The target is a DUF721 domain-containing protein from Bacteroidales.

Target sequence: MRRQNTESIGAVITQFLREQGLEKPFLEHKVVEAWPRLLGTTVAHYTGKMEVRNGVLYVQIRSAALRSELFLCRFKLVEKLNAEVGAEVLTDIRLL

Starting antibody Fv, numbered sequentially along each chain: VH: QVQLLQSGAELVRPGSSVKISCKASGYTFTDHNMHWVKQRPGQGLEWIGQINPKDGYIHYNGNFRDKATLTADKSSSTAYMHLSSLTSEDSAVYFCAREGEDHDDLDYWGQGTLVTVSA VL: DIQMTQSPASLSVSVGETVTITCRASENILVGVIWYQQKQGKSPQLLVYATSNLADGVPSRFSGSGSGTQYSLKINSLQSEDFGSYYCQHYAFAQATFGAGTKLEIK

Modelled complex:
């Protein structure tokens, strides 16, 4: 858990982005950045194009075996990605 | 040649703190996450957490979130672990270990730092 | 969190025998398991990565296998330098988890 002054700075940045209509694209970008951090280099090497649309992360996975395993834990993955970003950005993940 | 060189053994009193260093050489420090692992005498390996030296991003084992603080100094290629509020349960050997390039393994390990917490 | 159940906890065997150490995950593992060898008084060393790939310098008498929740490390024709402890590990969601270890003693 971050300290209060870090939390305070984050709230100011978020409020500024909201006022500029940029909060959603910023948070969506943070989700894309969080993917390799959470899943590691092996998964990142099989990960292709990623895009967030309407609360859904679309991600290309070049291994059928890995795609099947990720599908089985996709709700846990949504939870982990949102927690990593600190916001409820995603409701679902579609593996392509 | 990749090498991880840890600071020397520590003998400390309960309630104090200790900072262990892990100096990396033989590779680009910012290209690999650094992990920390605890091993109590006669026991197995316990993962503490990891840090990405490029951006300072950290993930902890929940059991260590209030015990360990990980940092990295890019200019000296050195990772650090600070352990606070030491008790006898913290007496252990602590290892740093480098995350491998492509496989999420721990491919190079430091020699270990013995921490002994004694009244 | 995924639990890694490693068995046996200890094993006493003779030089020349074949041993199998198992590691069972509580859930399917995304990218396979990693095995480490730790000789007495030394740091752990990478032995097998991605379930079945031997790290550089590891003798061919070692082999890893498995899928899903069941993984194994096999040592053929055991030698005296193979005694020590063996740990499996998995990695998921930026967390690493080790099995409890298997202590291999040469009879």
């Amino acid at each position: 858990m971050r300290r209060q002054n870090t939390e305070s700075i984050g709230a100011v940045i978020t409020q500024f982005l909201r006022e500029q209509g940029l909060e959603k694209p910023f948070l969506e970008h943070k989700v894309v950045e969080a993917w390799p951090r959470l899943l590691g280099t092996t998964v990142a090497h099989y990960t292709g194009k990623m895009e967030v649309r309407n609360g859904v992360l679309y991600v290309q996975i070049r291994s059928a075996a890995l795609r099947s395993e990720l599908f089985l834990c996709r709700f846990k993955l949504v939870e982990k990605l949102n927690a990593e970003v600190g916001a409820e950005v995603l409701t679902d993940i579609r593996l392509l | 040649q990749v090498q991880l060189l840890q600071s020397g053994a520590e003998l400390v009193r309960p309630g104090s703190s200790v900072k262990i260093s892990c100096k990396a050489s033989g590779y680009t420090f910012t290209d690999h996450n650094m992990h920390w692992v605890k091993q109590r005498p006669g026991q197995g390996l316990e993962w503490i957490g990891q840090i990405n030296p490029k951006d300072g991003y950290i993930h902890y084992n929940g059991n260590f979130r209030d015990k360990a603080t990980l940092t990295a100094d890019k200019s000296s290629s050195t990772a650090y672990m600070h352990l606070s509020s030491l008790t006898s349960e913290d007496s252990a050997v602590y290892f740093c270990a480098r995350e491998g390039e492509d496989h999420d393994d721990l491919d190079y390990w430091g020699q270990g730092t013995l921490v002994t917490v004694s009244a | 969190d995924i639990q890694m159940t490693q068995s046996p906890a200890s094993l006493s065997v003779s030089v020349g025998e074949t041993v199998t150490i198992t590691c069972r995950a509580s859930e399917n593992i995304l990218v396979g398991v990693i095995w480490y060898q730790q000789k007495q008084g030394k740091s752990p060393q990478l032995l097998v990565y991605a379930t079945s790939n031997l790290a550089d310098g590891v003798p061919s008498r070692f082999s890893g296998s498995g899928s899903g929740t069941q993984y194994s490390l096999k040592i053929n024709s055991l030698q005296s330098e193979d005694f020590g402890s063996y740990y499996c590990q998995h990695y998921a969601f930026a967390q690493a988890t080790f099995g409890a270890g298997t202590k291999l003693e040469i009879k």

Every effect reported here rests on a model's assessment of a predicted interface, so structures and outcomes alike are computed, not measured.

Problem 1. What happens when VL Asn28 changes to Asp in CDR-L1 and VL Ala94 to Thr in CDR-L3?

Solution. The variant scores far below the starting design and cannot be placed reliably on the target. Asn28 hydrogen-bonds to target Glu69, which could repel an Asp. Ala94 nestles against target Leu38 with a backbone hydrogen bond, where a branched Thr might not fit. Either substitution could be responsible.

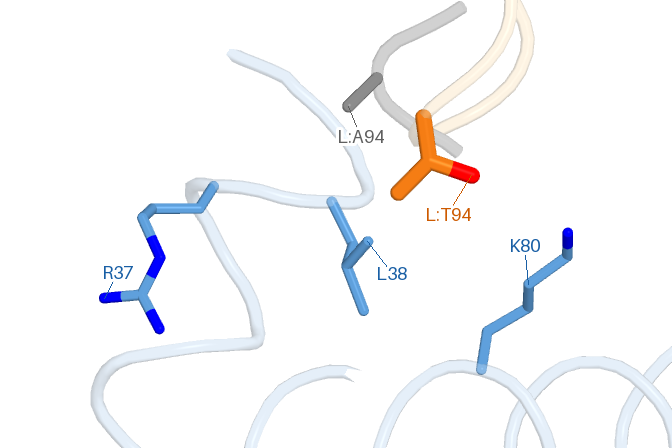
VL Ala94 to Thr, overlaid on the earlier pose near target Arg37, Leu38 and Lys80, with the old side chain gray, the new one orange and target residues blue. The close-ups each come from a single predicted structure, whose polar contacts are dashed; the discussion ignores those that don't recur across predictions.

Problem 2. How does the design respond to VH Tyr57 to Phe, in CDR-H2, with VL Phe93 to Leu, in CDR-L3?

Solution. It scores below the start, with no dependable pose. Phe lacks the hydroxyl that lets Tyr57 hydrogen-bond to target Glu84. Leu offers less surface than the Phe93 ring, which lies against target Leu39, Lys76, Leu77 and Lys80.

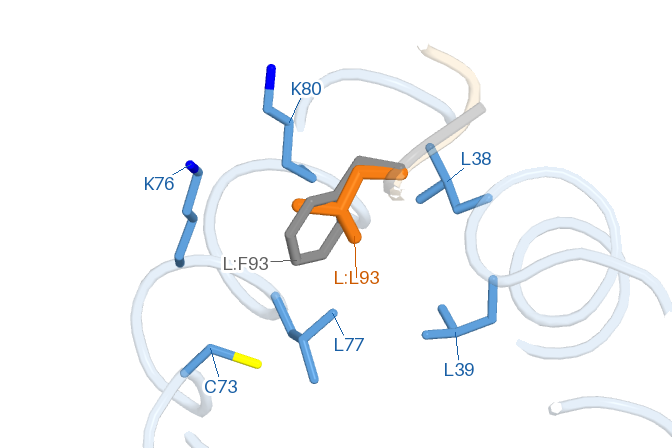
VL Phe93 to Leu beside target Leu38, Leu39, Lys76, Leu77 and Lys80.

Problem 3. What follows from VH Asp104 to Thr, in CDR-H3, and VL Tyr91 to Asp, in CDR-L3?

Solution. The pair is predicted to destabilize the complex, and the pose becomes uncertain. Asp104 hydrogen-bonds to the backbones and side chains of target Thr41 and Thr42, a network Thr probably cannot reproduce. Tyr91 only grazes target Arg37, Leu39 and Gly40, though a charge there could also be costly.

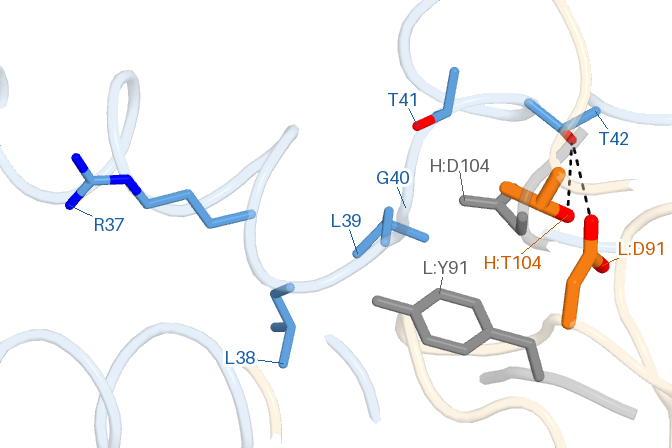
VH Asp104 to Thr and VL Tyr91 to Asp, with target Arg37 through Thr42.

Problem 4. What is the effect of VH Tyr57 to Trp together with VH Asp102 to Tyr, in CDR-H3?

Solution. This variant scores above the start and becomes the running best. Trp57 retains contact with target Arg37 and the hydrogen bond to Glu84. Tyr102 gives up Asp's hydrogen bond to target His45 but still rests against it, and adds a backbone bond to Thr42. Elsewhere, VH Asp55 gains a salt bridge to target Arg37 and VL Tyr91 bonds to that residue's backbone, while VH His59 loses its bond to Glu84. The larger rings may seat the loops better.

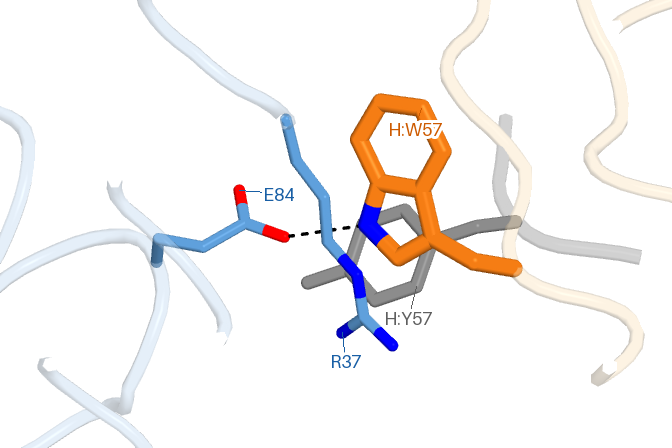
VH Tyr57 to Trp next to target Arg37 and Glu84.

Problem 5. How do VL Leu30 to Ser, in CDR-L1, and VL Phe93 to His fare?

Solution. They score far below the running best and leave no trustworthy pose. Leu30 lies against target Glu69 and Leu70, and Phe93 against Lys76, Leu77 and Lys80. Both replacements are smaller and more polar, so lost hydrophobic contact along this helical surface is a plausible cause.

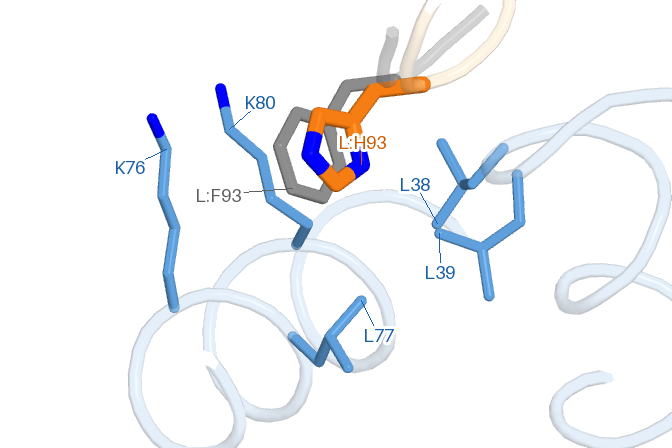
VL Phe93 to His, superimposed on the earlier pose with target Leu38, Leu39, Lys76, Leu77 and Lys80.

Problem 6. What if VL Tyr91 changes to His and VL Phe93 to Tyr?

Solution. The variant scores about level with the running best, which stays. His91 holds no steady contact, whereas Tyr bonded to target Arg37 and touched Leu39 and Gly40. Tyr93 preserves Phe's contacts with target Leu38, Lys76, Leu77 and Lys80, suggesting that its six-membered ring does the same job.

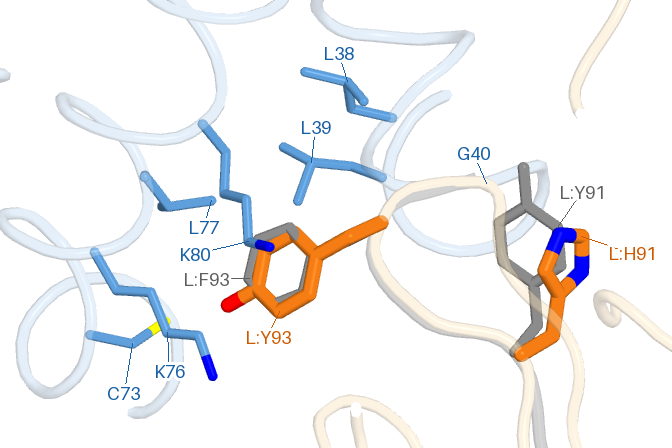
VL Phe93 to Tyr and Tyr91 to His, with target Leu38 through Gly40, Lys76, Leu77 and Lys80.

Problem 7. What comes of VH Trp57 to Tyr combined with VH His103 to Gly, in CDR-H3?

Solution. The combination scores below the running best. Tyr57 still reaches target Arg37 and Glu84, and VH His59 regains its bond to Glu84, but the VH Asp55 salt bridge disappears. Gly103 lacks the backbone bond His made to target Thr41, and VH Tyr102 loses one to Thr42. Glycine may loosen the loop, although the reversion at 57 could also contribute.

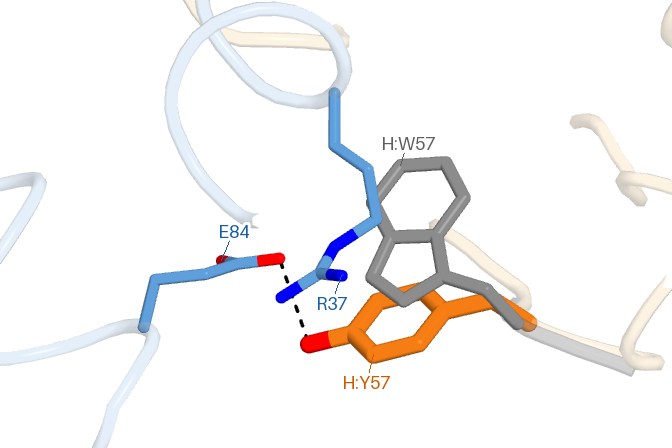
VH Trp57 to Tyr beside target Arg37 and Glu84.

Problem 8. What does VH Asp104 to Gly do on its own?

Solution. It is predicted to destabilize the complex severely, and no reliable pose remains. This single substitution removes the carboxylate that bonds to target Thr41 and Thr42. They begin a helix just after Gly40, where exposed backbone NH groups typically welcome a negative charge, so Asp104 probably serves as an anchor.

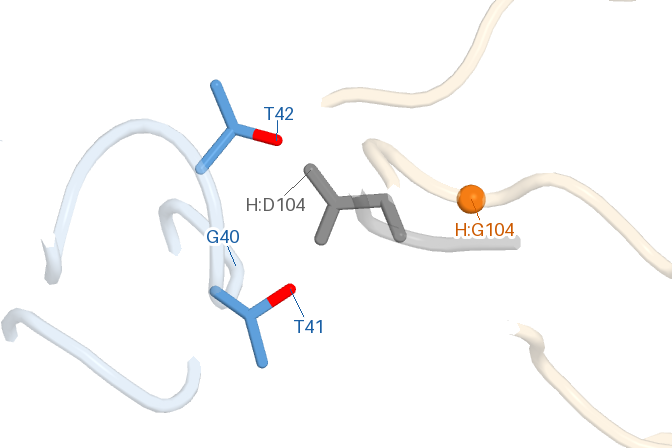
VH Asp104 to Gly at target Gly40, Thr41 and Thr42.

Problem 9. How does CDR-L3 respond to VL Tyr91 to Arg and VL Ala92 to Leu?

Solution. The variant scores above the running best and replaces it. Arg91 keeps the bond to the target's Arg37 backbone and the contact with Gly40. Leu92 brushes target Lys76, where Ala brushed Leu38, and VL Phe93 recovers contact with Leu39. These small shifts do not clearly explain the gain.

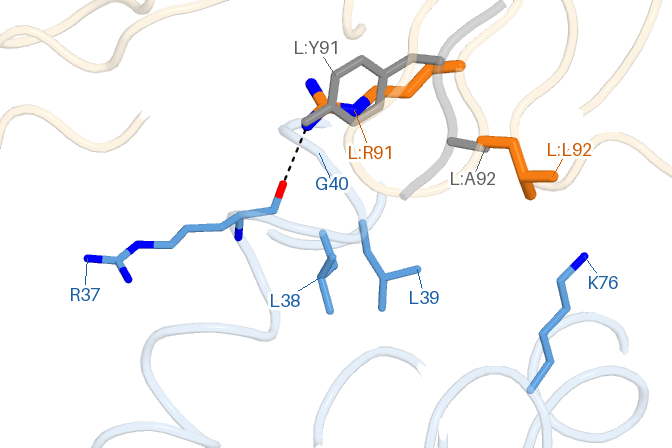
VL Tyr91 to Arg and Ala92 to Leu, with target Arg37 through Gly40 and Lys76.

Problem 10. What results from VH Asp104 to Asn alongside VL Arg91 to Lys?

Solution. The design scores far below the running best. Asn104 stays near target Gly40 but retains only a bond to the Thr41 backbone, while Lys91 loses Arg's contacts with Arg37 and Gly40. Since Asn resembles Asp in shape, the missing charge may matter, though Lys could share the blame.

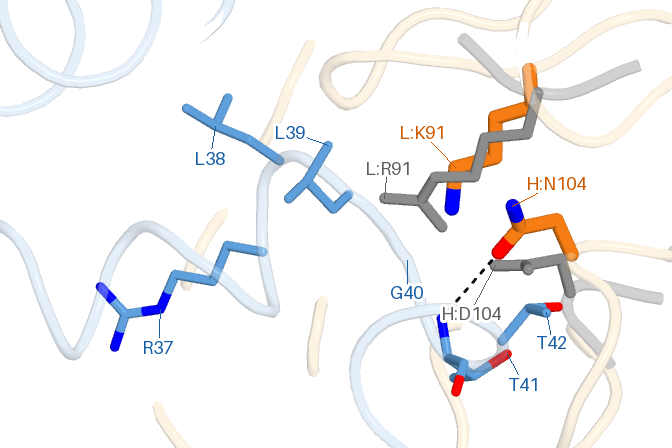
VH Asp104 to Asn and VL Arg91 to Lys, with target Arg37 through Thr42.

Problem 11. Within CDR-H3, what is the effect of VH Glu101 to Ser and VH Asp104 to Gln?

Solution. A large destabilization is predicted. Ser101 gains a backbone bond to target Thr41, which Glu only skimmed. The longer, neutral Gln104 bonds to the target's Leu39 backbone and touches Thr42, but loses Asp's network, and VL Arg91 lets go of Arg37 and Gly40. The new bonds apparently cannot replace the carboxylate.

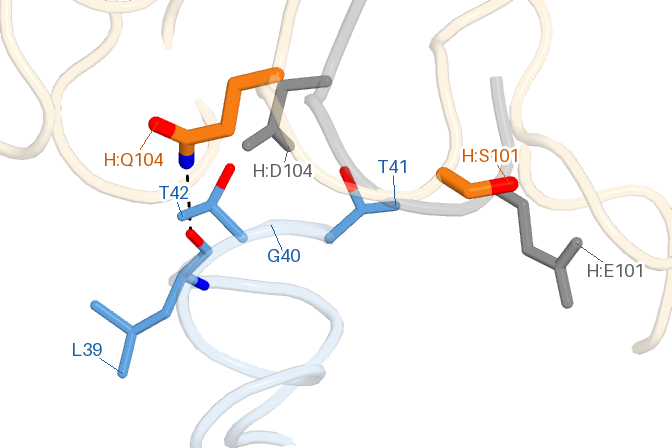
VH Asp104 to Gln and Glu101 to Ser beside target Leu39 through Thr42.

Problem 12. What about VH Glu99 to Leu, in CDR-H3, with VL Leu30 to Ile?

Solution. These substitutions are predicted to stabilize the complex and are carried forward. Leu99 touches target Thr41 as Glu did. Ile30 trades closer contact with target Glu69 and Leu70 for a light touch that extends to Leu66 and Cys73, and VH Asp104 loses one bond to Thr41. The contacts do not account for the gain, though removing a charge beside Thr41 may help.

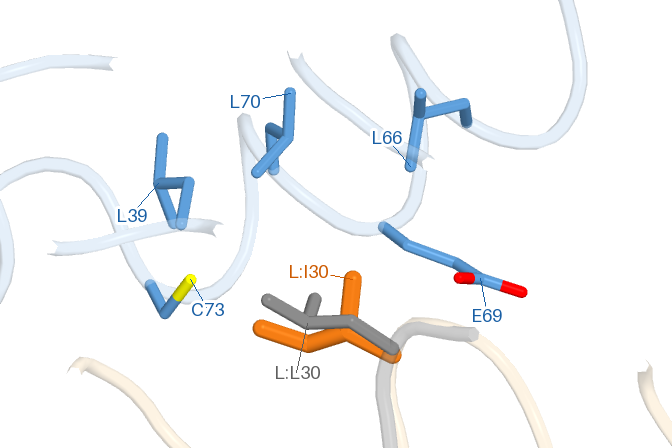
VL Leu30 to Ile with target Leu39, Leu66, Glu69, Leu70 and Cys73.

Problem 13. How do VH Glu101 to Gln and VH Tyr102 to Leu compare with the running best?

Solution. They score about the same and are not kept. Gln101, like Glu, hardly reaches target Thr41. Leu102 loses one backbone bond to target Thr42 but keeps another and still leans on His45, so an aromatic ring seems optional here.

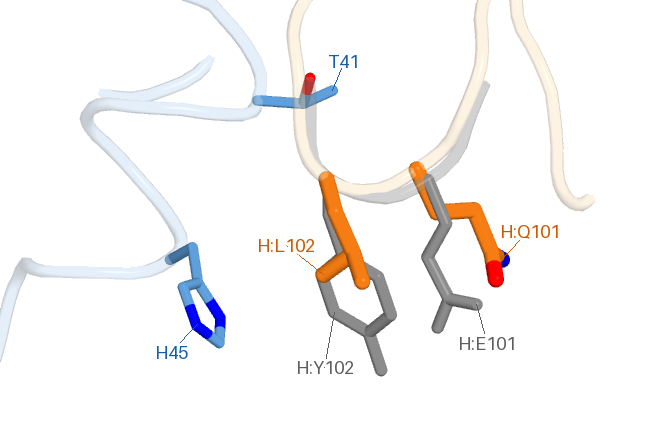
VH Tyr102 to Leu and Glu101 to Gln near target Thr41 and His45.

Problem 14. What changes with VL Ile30 to His alone?

Solution. Predicted stability is essentially unchanged, and Ile stays. His30 contacts and hydrogen-bonds to target Glu69, replacing Ile's light contacts with Leu66, Glu69, Leu70 and Cys73. This mixed surface appears to accept either a polar partner or a hydrophobic one.

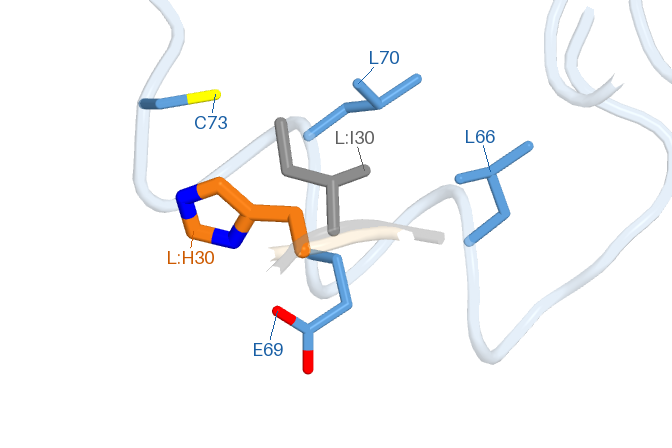
VL Ile30 to His facing target Leu66, Glu69, Leu70 and Cys73.

Problem 15. What does the single substitution VL Phe93 to Trp do?

Solution. It is predicted to stabilize the complex, giving a new running best. Trp93 keeps Phe's contacts with target Leu39, Lys76, Leu77 and Lys80 and restores a backbone bond to Leu38, although VL Arg91 loses its hold on Arg37 and Gly40. The broader ring probably covers more of the leucines and the lysines' hydrocarbon stems.

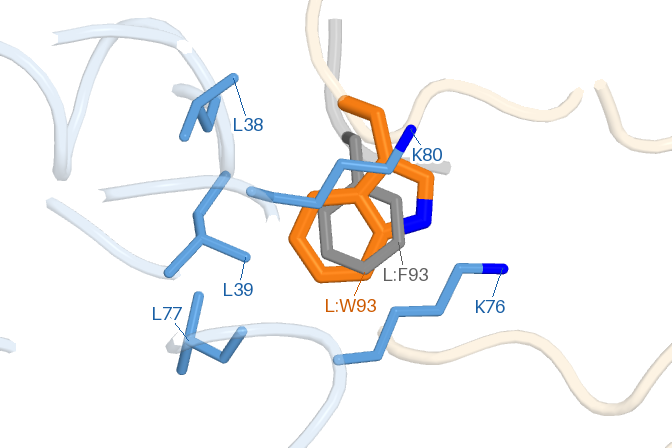
VL Phe93 to Trp among target Leu38, Leu39, Lys76, Leu77 and Lys80.

Problem 16. What happens with VH Gly100 to Asp, in CDR-H3, and VL Leu92 to Pro?

Solution. The pair scores far below the running best. Before and after, position 100 only skims target Thr41 and position 92 only skims the area around Leu38. VH Leu99 loses contact with Thr41 while VH Asp104 regains a bond to it, which hardly explains such a drop. Replacing glycine or introducing proline may strain the loops.

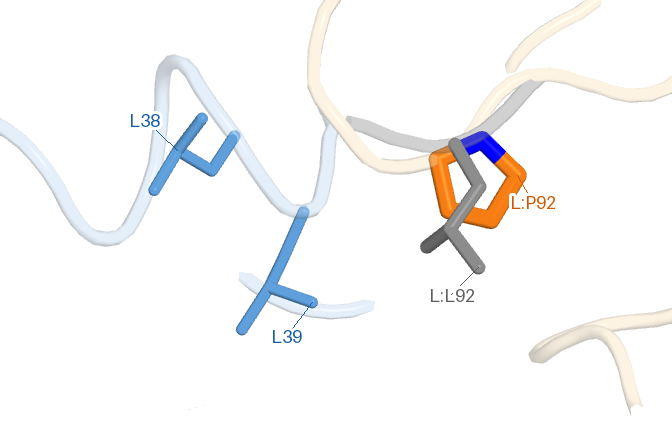
VL Leu92 to Pro near target Leu38 and Leu39.

Problem 17. How does the design fare with VH Leu99 to Phe and VL Arg91 to Tyr?

Solution. It scores above the running best, and both substitutions are kept. Phe99 maintains the contact with target Thr41. Where Arg91 had become only loosely engaged, Tyr bonds to the target's Arg37 backbone and lies against Leu39 and Gly40. VH Asp104 regains its bond to Thr41 and VL Ala94 settles against Leu38, though VL Val31 loses a bond to Glu69. Together the rings may fill this region more snugly.

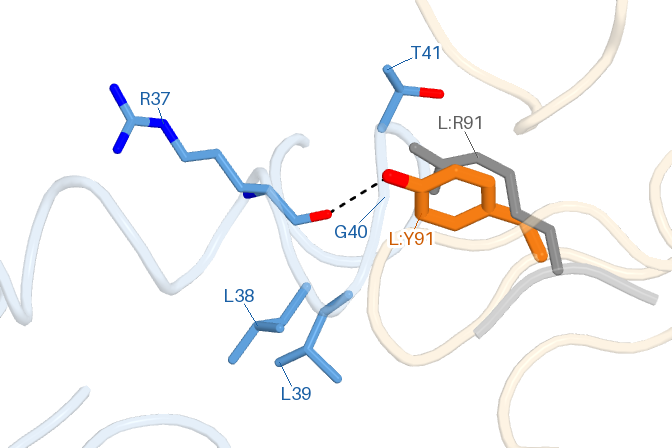
VL Arg91 to Tyr with target Arg37 through Thr41.

This design is the overall best, scoring far above the start with a confidently predicted interface. It carries VH Trp57, Phe99 and Tyr102 and VL Ile30, Leu92 and Trp93, with VL Tyr91 restored.

Final sequence: VH: QVQLLQSGAELVRPGSSVKISCKASGYTFTDHNMHWVKQRPGQGLEWIGQINPKDGWIHYNGNFRDKATLTADKSSSTAYMHLSSLTSEDSAVYFCARFGEYHDDLDYWGQGTLVTVSA VL: DIQMTQSPASLSVSVGETVTITCRASENIIVGVIWYQQKQGKSPQLLVYATSNLADGVPSRFSGSGSGTQYSLKINSLQSEDFGSYYCQHYLWAQATFGAGTKLEIK

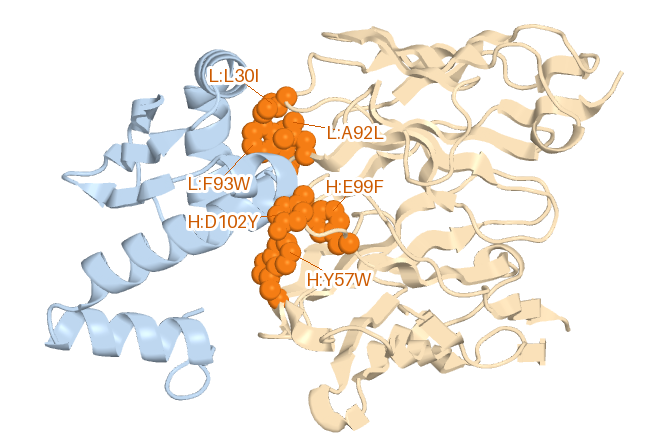
The final complex, with the target pale blue, the binder pale orange and side chains that differ from the start as orange spheres.

The predictions favor a binder built around two features: Asp at VH 104, bonded to target Thr41 and Thr42, and a large aromatic at VL 93, preferably Trp, against target Leu39, Lys76, Leu77 and Lys80. Around these, they favor VH Trp57 and Asp55 at target Arg37, with Trp57 also donating a hydrogen bond to Glu84, and a hydrophobic residue at VH 99 beside target Thr41. VL 91 can take Tyr or Arg to reach the target's Arg37 backbone, with Tyr in the best design. There is latitude at VH 102, where Tyr or Leu meets target His45, and at VL 30, where Leu, Ile or His faces target Glu69 and Leu70.

The clearest thing to avoid is replacing VH Asp104. On evidence from paired substitutions only, the predictions also caution against smaller side chains at VL 93, Ser at VL 30, Asp facing target Glu69, Thr at VL 94, and changes likely to disturb the loop backbones at VH 100, VH 103 or VL 92.